# Fitting a minibinder to a phospholipase A2 domain-containing protein

Let's begin with the surface our binder covers. The target is a phospholipase A2 domain-containing protein from Bacteriovoracales, and it presents a helical patch of tryptophan, methionine, phenylalanine and leucine. Lysines and arginines border that patch, and nearby loops and strands extend it.

Here is the target, possibly one domain of the full protein: MKKLSLFTLFFLVTMQNAFANDLLNTYCKELGGEVRKTYQCPKSRLKLSFGFCVFENDQGIEQFFDGCTGPDGGHTALFYPHCIKHDLCYHHEPISNGLKQKDCDQEFRDGLLRSCRQAKSEKKCRAWAKTMYRAVRMFGVLAFNCANYEASY

And here is our starting minibinder, with 71 residues and three helices: MKFESVDELMDFGMKRFEKLSKDKDDPDFADLFDDEEGFKVFMDFLKEVKKAFDSGNFPKFNFSFFGVFFN

A model of the two together, with the target as the first chain:
């Protein structure tokens, strides 16, 4: 039992990382975009060393997202469209829409909770959705709208 | 801002938690312990973040969480 649990955890972590990378590639291809390895915020100069998708939206405006990353209780496929929307909200507020970080985060929470109706355990999914919300409320200020002049909180 | 360790990032998060818990315009954040499952899931989340940093298996969060480590 102990040895099996260690090997099982290692394989599960590895498979989750590969699955999230597949989703980024899939969504990016459908949008006609290109996956890049790094992104540097133009004003704050924060460098993000994750894969991200650069694409053109329906209005011909270049946009980008990196999707869902991190612990989500195995709900990555359900959450991914909402992670994309959340990333887009963060990157284009206040340039595009005058939204605040909290507006992006609350819409994220609401979308995650709605997607949980399709989960095997709605109760567990909702607990993870609330956790993801609290996480972005706590830490999202560090990368909200890369136009922040420094990574201050 | 530059963090020297994951523990400093977690301290920043806990200070944010205290501030946000007092925000009357975000009551859903303050209700962290609305049930036992919610508390357990949040503690599991924090453990996974620390484990990923300690093992070098840096998780891809929504990129907002870890941008400061690369400054």
């Amino acid at each position: 039992m102990k040895k099996l649990s260690l090997f099982t955890l290692f394989f599960l972590v590895t498979m989750q990382n590969a699955f999230a990378n597949d989703l980024l590639n899939t969504y990016c291809k459908e949008l006609g975009g290109e996956v890049r390895k790094t992104y540097q915020c133009p004003k704050s100069r924060l460098k993000l060393s994750f894969g991200f998708c650069v694409f053109e939206n329906d209005q011909g405006i270049e946009q980008f997202f990196d999707g869902c990353t991190g612990p989500d209780g195995g709900h990555t496929a359900l959450f991914y469209p909402h992670c994309i929307k959340h990333d887009l909200c963060y990157h284009h507020e206040p340039i595009s829409n005058g939204l605040k970080q909290k507006d992006c985060d609350q819409e994220f929470r609401d979308g995650l909770l709605r997607s949980c109706r399709q989960a095997k355990s709605e109760k567990k999914c909702r607990a993870w959705a609330k956790t993801m919300y609290r996480a972005v409320r706590m830490f999202g200020v560090l990368a909200f709208n890369c136009a922040n002049y420094e990574a201050s909180y | 801002m530059k963090f020297e360790s994951v523990d400093e990032l977690m301290d920043f998060g806990m200070k944010r938690f205290e501030k946000l818990s007092k925000d009357k315009d975000d009551p859903d954040f303050a209700d962290l312990f609305d049930d036992e499952e919610g508390f357990k899931v949040f503690m599991d989340f924090l453990k996974e973040v620390k484990k990923a940093f300690d093992s070098g298996n840096f998780p891809k969060f929504n990129f907002s969480f870890f941008g400061v480590f690369f400054n």

Every structure and binding outcome we discuss comes from a computer prediction, and none has been measured. A script picks the replacements, and each variant is built on, and compared with, the best design so far.

## G13Y, E37K, S64T and N71Q

Our first variant, with G13Y, E37K, S64T and N71Q, is predicted to diminish binding. The new tyrosine rests against the target's Met138 and Phe139, but the binder shifts, and its Leu9 and Phe12 lose their packing against Phe139. Binder position 37 turns positive and loses its light contact with target Lys123 and Lys124, plausibly through repulsion. The threonine and glutamine add little contact. We keep the starting design.

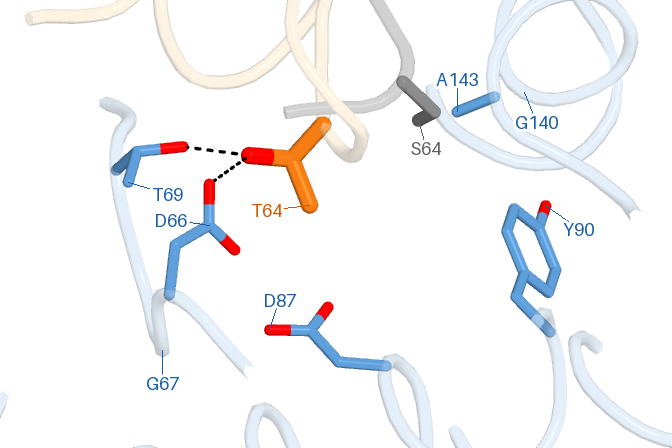
S64T is shown near target Asp66, Thr69 and Ala143, with the old side chain gray, the new one orange and target residues blue. Throughout, dashed lines are the polar contacts of just the one model drawn; some don't hold up in repeat predictions, and the text doesn't count them.

## F12M, F42M, F61L and F65Y

Together, F12M, F42M, F61L and F65Y are predicted to diminish binding sharply. These phenylalanines span all three binder helices and cover target residues including Pro71, Val136, Met138 and Phe139. The variant cannot be placed reliably, so we can only infer that losing flat rings, or bringing a hydroxyl to a nonpolar surface, spoils the fit.

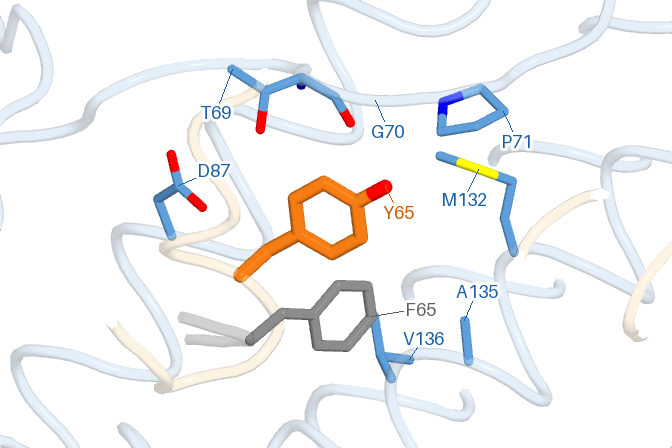
F65Y is laid onto the earlier pose, near target Pro71, Ala135 and Val136.

## L20E, F45V, F65I and V68P

Next come L20E, F45V, F65I and V68P, which are predicted to diminish binding greatly. Originally, binder Phe45 spans the target's Pro71, Trp128, Thr131 and Ala135, a reach that valine probably cannot match. Proline may also disturb the binder's third helix, where Val68 meets target Leu142. We have no trustworthy arrangement in which to check either idea.

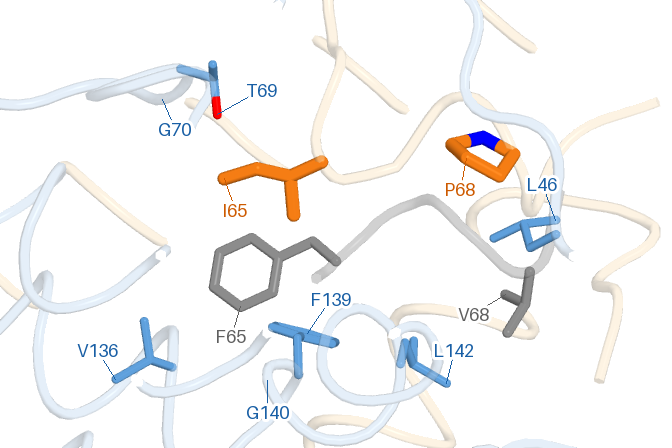
F65I and V68P appear with target Val136, Phe139 and Leu142.

## L9P, F12L, L32R and F58L

The combination of L9P, F12L, L32R and F58L is predicted to diminish binding. In the binder's first helix, Pro9 only grazes target Phe139, while Leu12 keeps target Leu142 but gives up Phe139 and Val141. Binder Arg32 loses the contact that leucine makes with target Arg134, perhaps because like charges repel. The binder shifts, and its position 58 no longer brushes target Phe50.

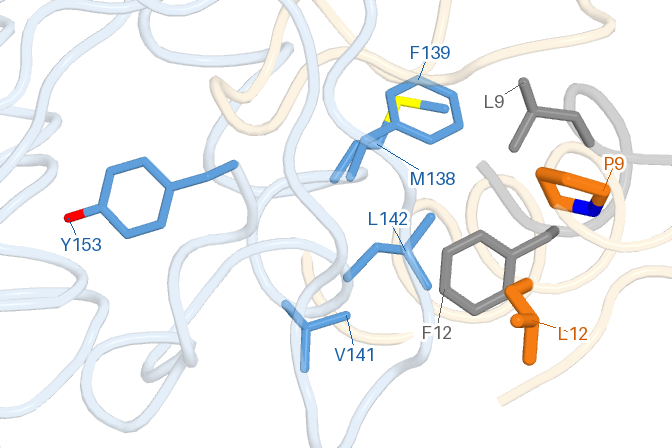
F12L and L9P appear with target Phe139, Val141 and Leu142.

## E37K, V41L, K60L and N71Y

Now take E37K, V41L, K60L and N71Y, a set predicted to diminish binding. Binder Val41 touches the target's Ala127, Trp128 and Thr131, whereas leucine retains only Trp128. Binder Lys37 again finds no steady partner. The other two replacements make glancing contacts, which apparently do not repay the packing that binder Phe45 and Phe63 lose as the pose moves.

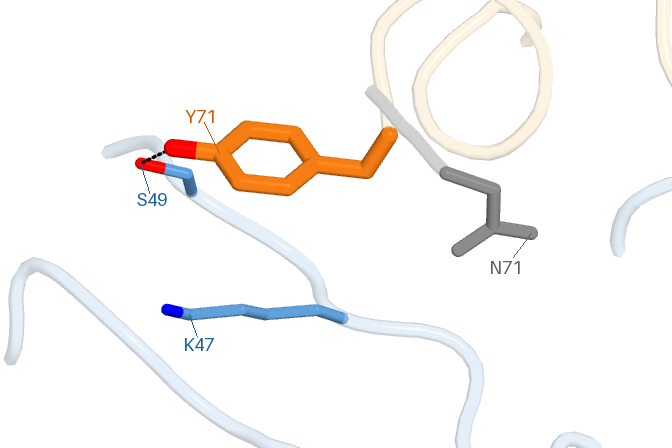
N71Y appears with target Lys47 and Ser49, with the old binder laid onto the new pose.

## G13M, D23Q, D31Y and P59M

With G13M, D23Q, D31Y and P59M, binding is predicted to diminish steeply, and the binder's position becomes uncertain. Two negative charges disappear from a binder loop facing basic residues: Asp23 forms a salt bridge with target Lys102, and Asp31 lies near target Arg134. Weaker electrostatic attraction is one possible cause, although the two methionines could contribute.

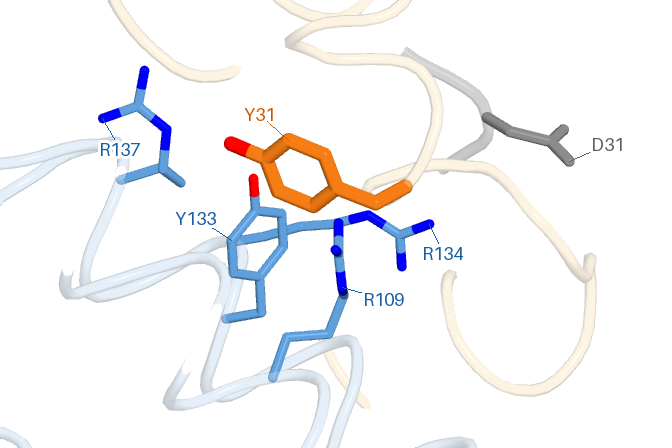
D31Y is laid onto the earlier pose, near target Arg109, Arg134 and Arg137.

## F12M, R16F, F29Y and F63H

The replacements F12M, R16F, F29Y and F63H are predicted to diminish binding severely. Consider binder Arg16, which hydrogen-bonds to the backbone of target Arg137 and Met138. A phenylalanine side chain cannot do that. The other replacements alter three rings that lie against the target, and without a dependable pose we cannot separate their effects.

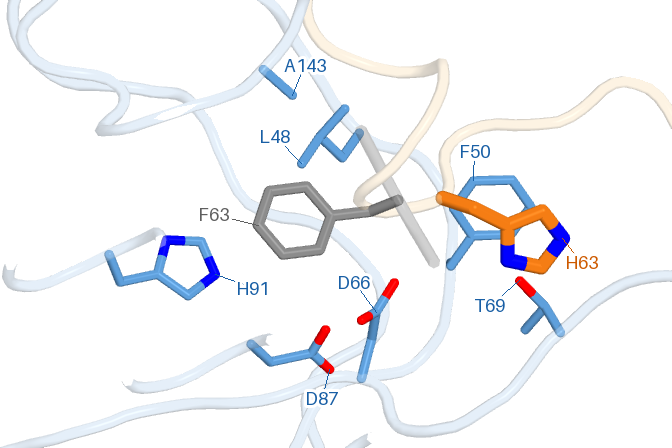
F63H is laid onto the earlier pose, among target Leu48, Asp66, His91 and Ala143.

## D28Q, F29M, V41Y and G67L

Introducing D28Q, F29M, V41Y and G67L is predicted to leave binding about the same. Binder Gln28 loses the salt bridge to target Arg109, while binder Met29 still covers the target's Arg134, Arg137 and Met138. The new tyrosine reaches target Lys124, and the leucine gains target Leu48 and Phe50. As the pose shifts, salt bridges form elsewhere and some packing disappears. Gains and losses seem to cancel, so we stay with the starting design.

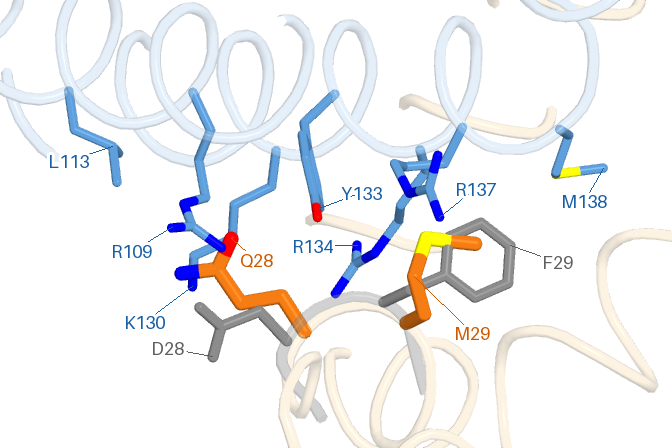
F29M and D28Q appear with target Arg109, Arg134, Arg137 and Met138.

## G13F, F17L, F29I and F70L

G13F, F17L, F29I and F70L are jointly predicted to diminish binding. Yet binder Phe13 gains packing against target Met138 and Phe139, and binder Leu17 still touches that methionine. Binder Ile29 does lose its predecessor's contact with target Met138 and a backbone hydrogen bond to target Arg134, but other interactions appear elsewhere. The contacts do not clearly explain this result.

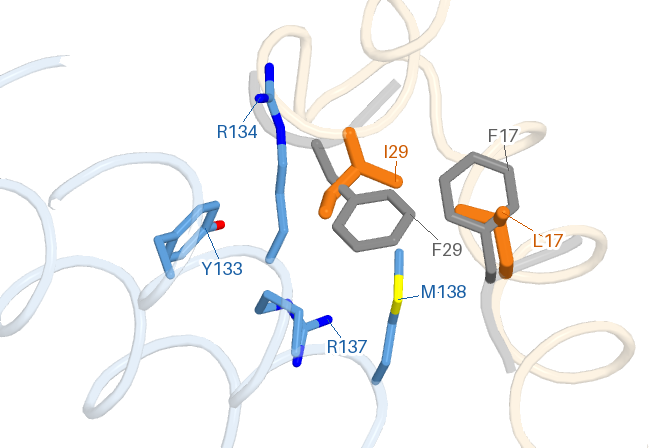
F29I and F17L appear with target Tyr133, Arg134, Arg137 and Met138.

## G13A, F42W, F45K and F58E

For G13A, F42W, F45K and F58E, the prediction is greatly diminished binding, with no reliable pose. Lysine at binder position 45 brings a charge to the largely nonpolar site around target Pro71 and Trp128, where shedding its water would probably be costly. Tryptophan may also be too bulky where binder Phe42 meets target Met138.

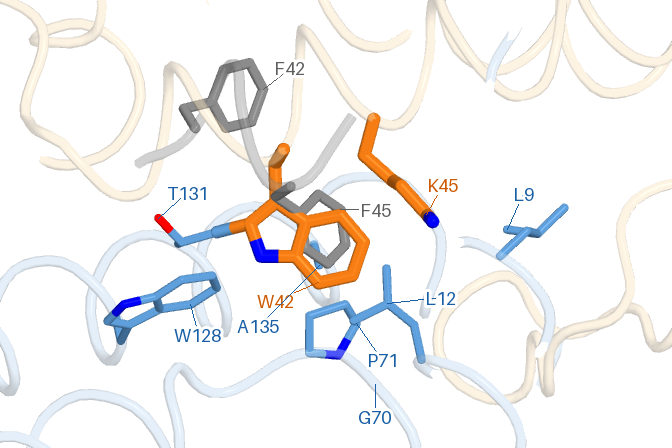
F42W and F45K appear with target Pro71, Trp128, Thr131 and Ala135.

## G13S, M14R, L32V and F42H

We turn to G13S, M14R, L32V and F42H, which are predicted to diminish binding by a wide margin. Histidine is more polar than binder Phe42 and may be a poorer partner for target Met138. Valine shortens the binder side chain that lies along target Arg134. These remain inferences, since the new contacts are uncertain.

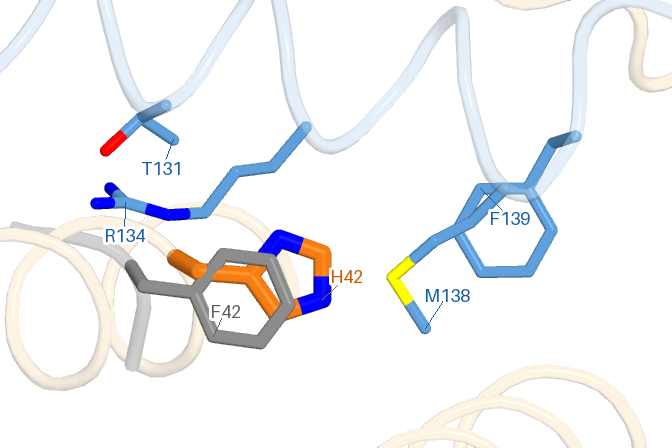
F42H appears with target Thr131, Arg134, Met138 and Phe139.

## G13Y, F17L, D26M and N71V

Combining G13Y, F17L, D26M and N71V is predicted to diminish binding drastically. Binder Asp26 has two jobs, a hydrogen bond to target Tyr133 and a salt bridge to target Arg137, and methionine suits neither. But no convincing pose emerges, and G13Y and F17L both occur in earlier unfavorable variants, so we cannot blame the methionine alone.

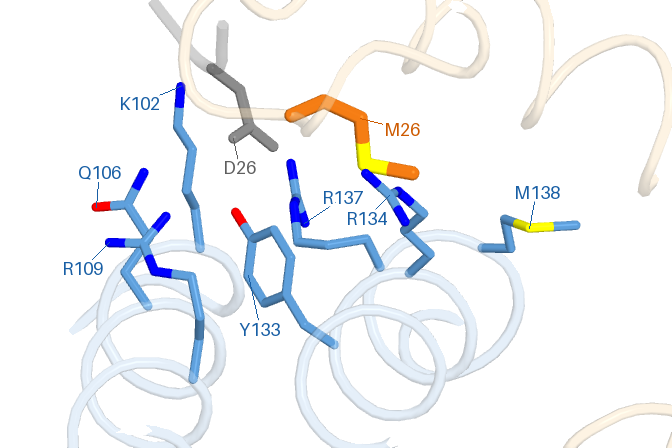
D26M is laid onto the earlier pose, near target Lys102, Tyr133 and Arg137.

## F12E, D28E, K60L and N71M

With F12E, D28E, K60L and N71M, predicted binding diminishes sharply. The likeliest suspect is binder Glu12, which puts a charge where a ring lies against the target's hydrophobic Phe139, Val141 and Leu142. Binder position 28 keeps its charge, and positions 60 and 71 have little contact to lose. The pose is too uncertain to confirm this reading.

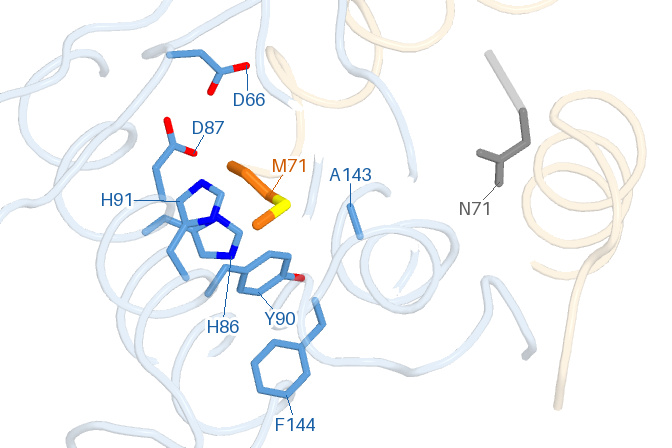
N71M is laid onto the earlier pose, near target Tyr90, His91 and Phe144.

## F29Y, E37I, F45L and F65I

The set F29Y, E37I, F45L and F65I is predicted to diminish binding strongly, leaving no clear placement. In the starting design, binder Phe45 and Phe65 both touch target Ala135. Once again they become smaller aliphatic residues together, with a similar result, which suggests that this surface favors broad rings.

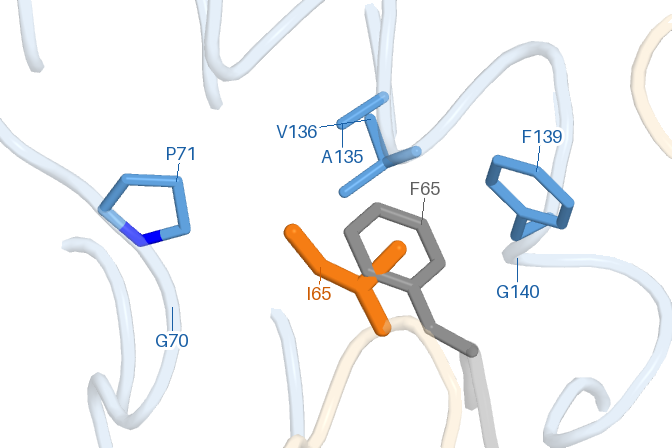
F65I appears with target Ala135, Val136 and Phe139.

## D25S, D26E, F45W and S64L

Now take D25S, D26E, F45W and S64L, a set predicted to boost binding. Binder Trp45 keeps the phenylalanine's partners and extends to target Phe139. Binder Leu64 settles against target Leu48 and His91, where serine has no steady contact.

In the binder's loop, Ser25 hydrogen-bonds to target Lys102. The longer Glu26 beside it forms salt bridges with both target Lys102 and Arg137 and keeps the hydrogen bond to target Tyr133. The pose shifts, separating binder Asp23 from target Lys102 and binder Phe63 from target His91. Broader packing and the rearranged polar contacts plausibly outweigh those losses, though no replacement is tested alone. We carry all four forward in the best design so far.

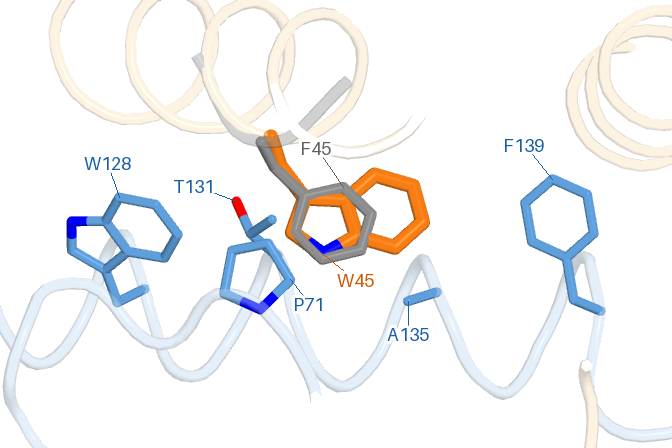
F45W appears with target Pro71, Trp128, Thr131, Ala135 and Phe139.

## G38E, V41P, F63S and F66A

Added to that design, G38E, V41P, F63S and F66A are predicted to boost binding. Binder Glu38 forms salt bridges with target Lys130 and Arg134, which glycine cannot offer. Binder Phe63 by now only brushes target Asp66 and Thr69, and the small, polar serine hydrogen-bonds to both.

Binder Pro41 retains just target Trp128, and binder Ala66 skims target Leu48 and Phe50. With another shift, binder Glu37 pairs with target Lys123, while binder Trp45 leaves target Trp128. The new polar interactions may explain the gain, but the credit belongs to the group, and we keep all four.

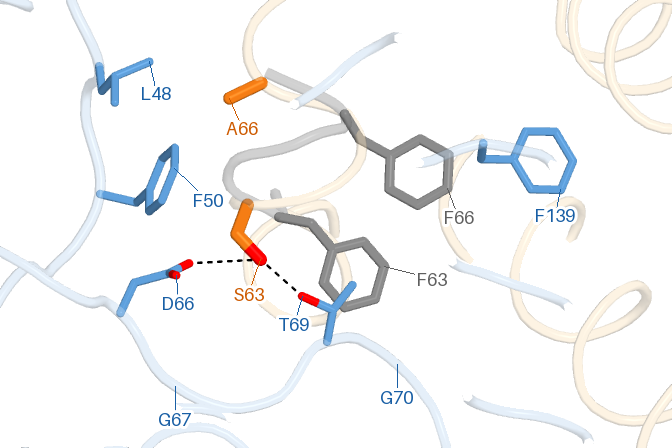
F63S and F66A appear with target Leu48, Phe50, Asp66 and Thr69.

## The resulting design

The overall best design carries D25S, D26E, G38E, V41P, F45W, F63S, S64L and F66A. Together they are predicted to boost binding greatly over the start, and the interface is modelled with confidence.

Here is its sequence: MKFESVDELMDFGMKRFEKLSKDKSEPDFADLFDDEEEFKPFMDWLKEVKKAFDSGNFPKFNSLFAGVFFN

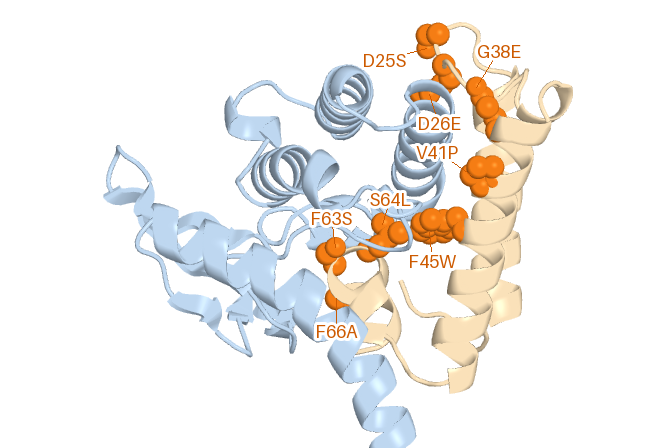
The whole final complex shows the target in pale blue, the binder in pale orange and side chains that differ from the start as orange spheres.

## What this target wants from a binder

So what do we take home, remembering that the replacements always come in groups? The predictions favor broad hydrophobic cover of the target's Met138, Phe139 and Leu142, supplied by binder Leu9, Phe12, Phe17, Phe42, Leu64 and Phe65. At binder position 45 they favor a large aromatic, with tryptophan stretching from target Pro71 to Phe139.

Around that center, they favor acidic side chains at binder positions 26, 28, 37 and 38, facing the target's Lys102, Arg109, Lys123, Lys130, Arg134 and Arg137. Binder Arg16, Ser25 and Ser63 add hydrogen bonds.

The predictions argue against putting charges at binder positions 12 and 45, making position 37 positive, or replacing Phe12, Phe42 or Phe65. Every variant that enlarges binder Gly13 also fares worse, even when it adds packing. Still, a ring that only brushes polar target residues can give way to a small hydrogen-bonding side chain: the predictions favor matching each position to the surface it currently faces.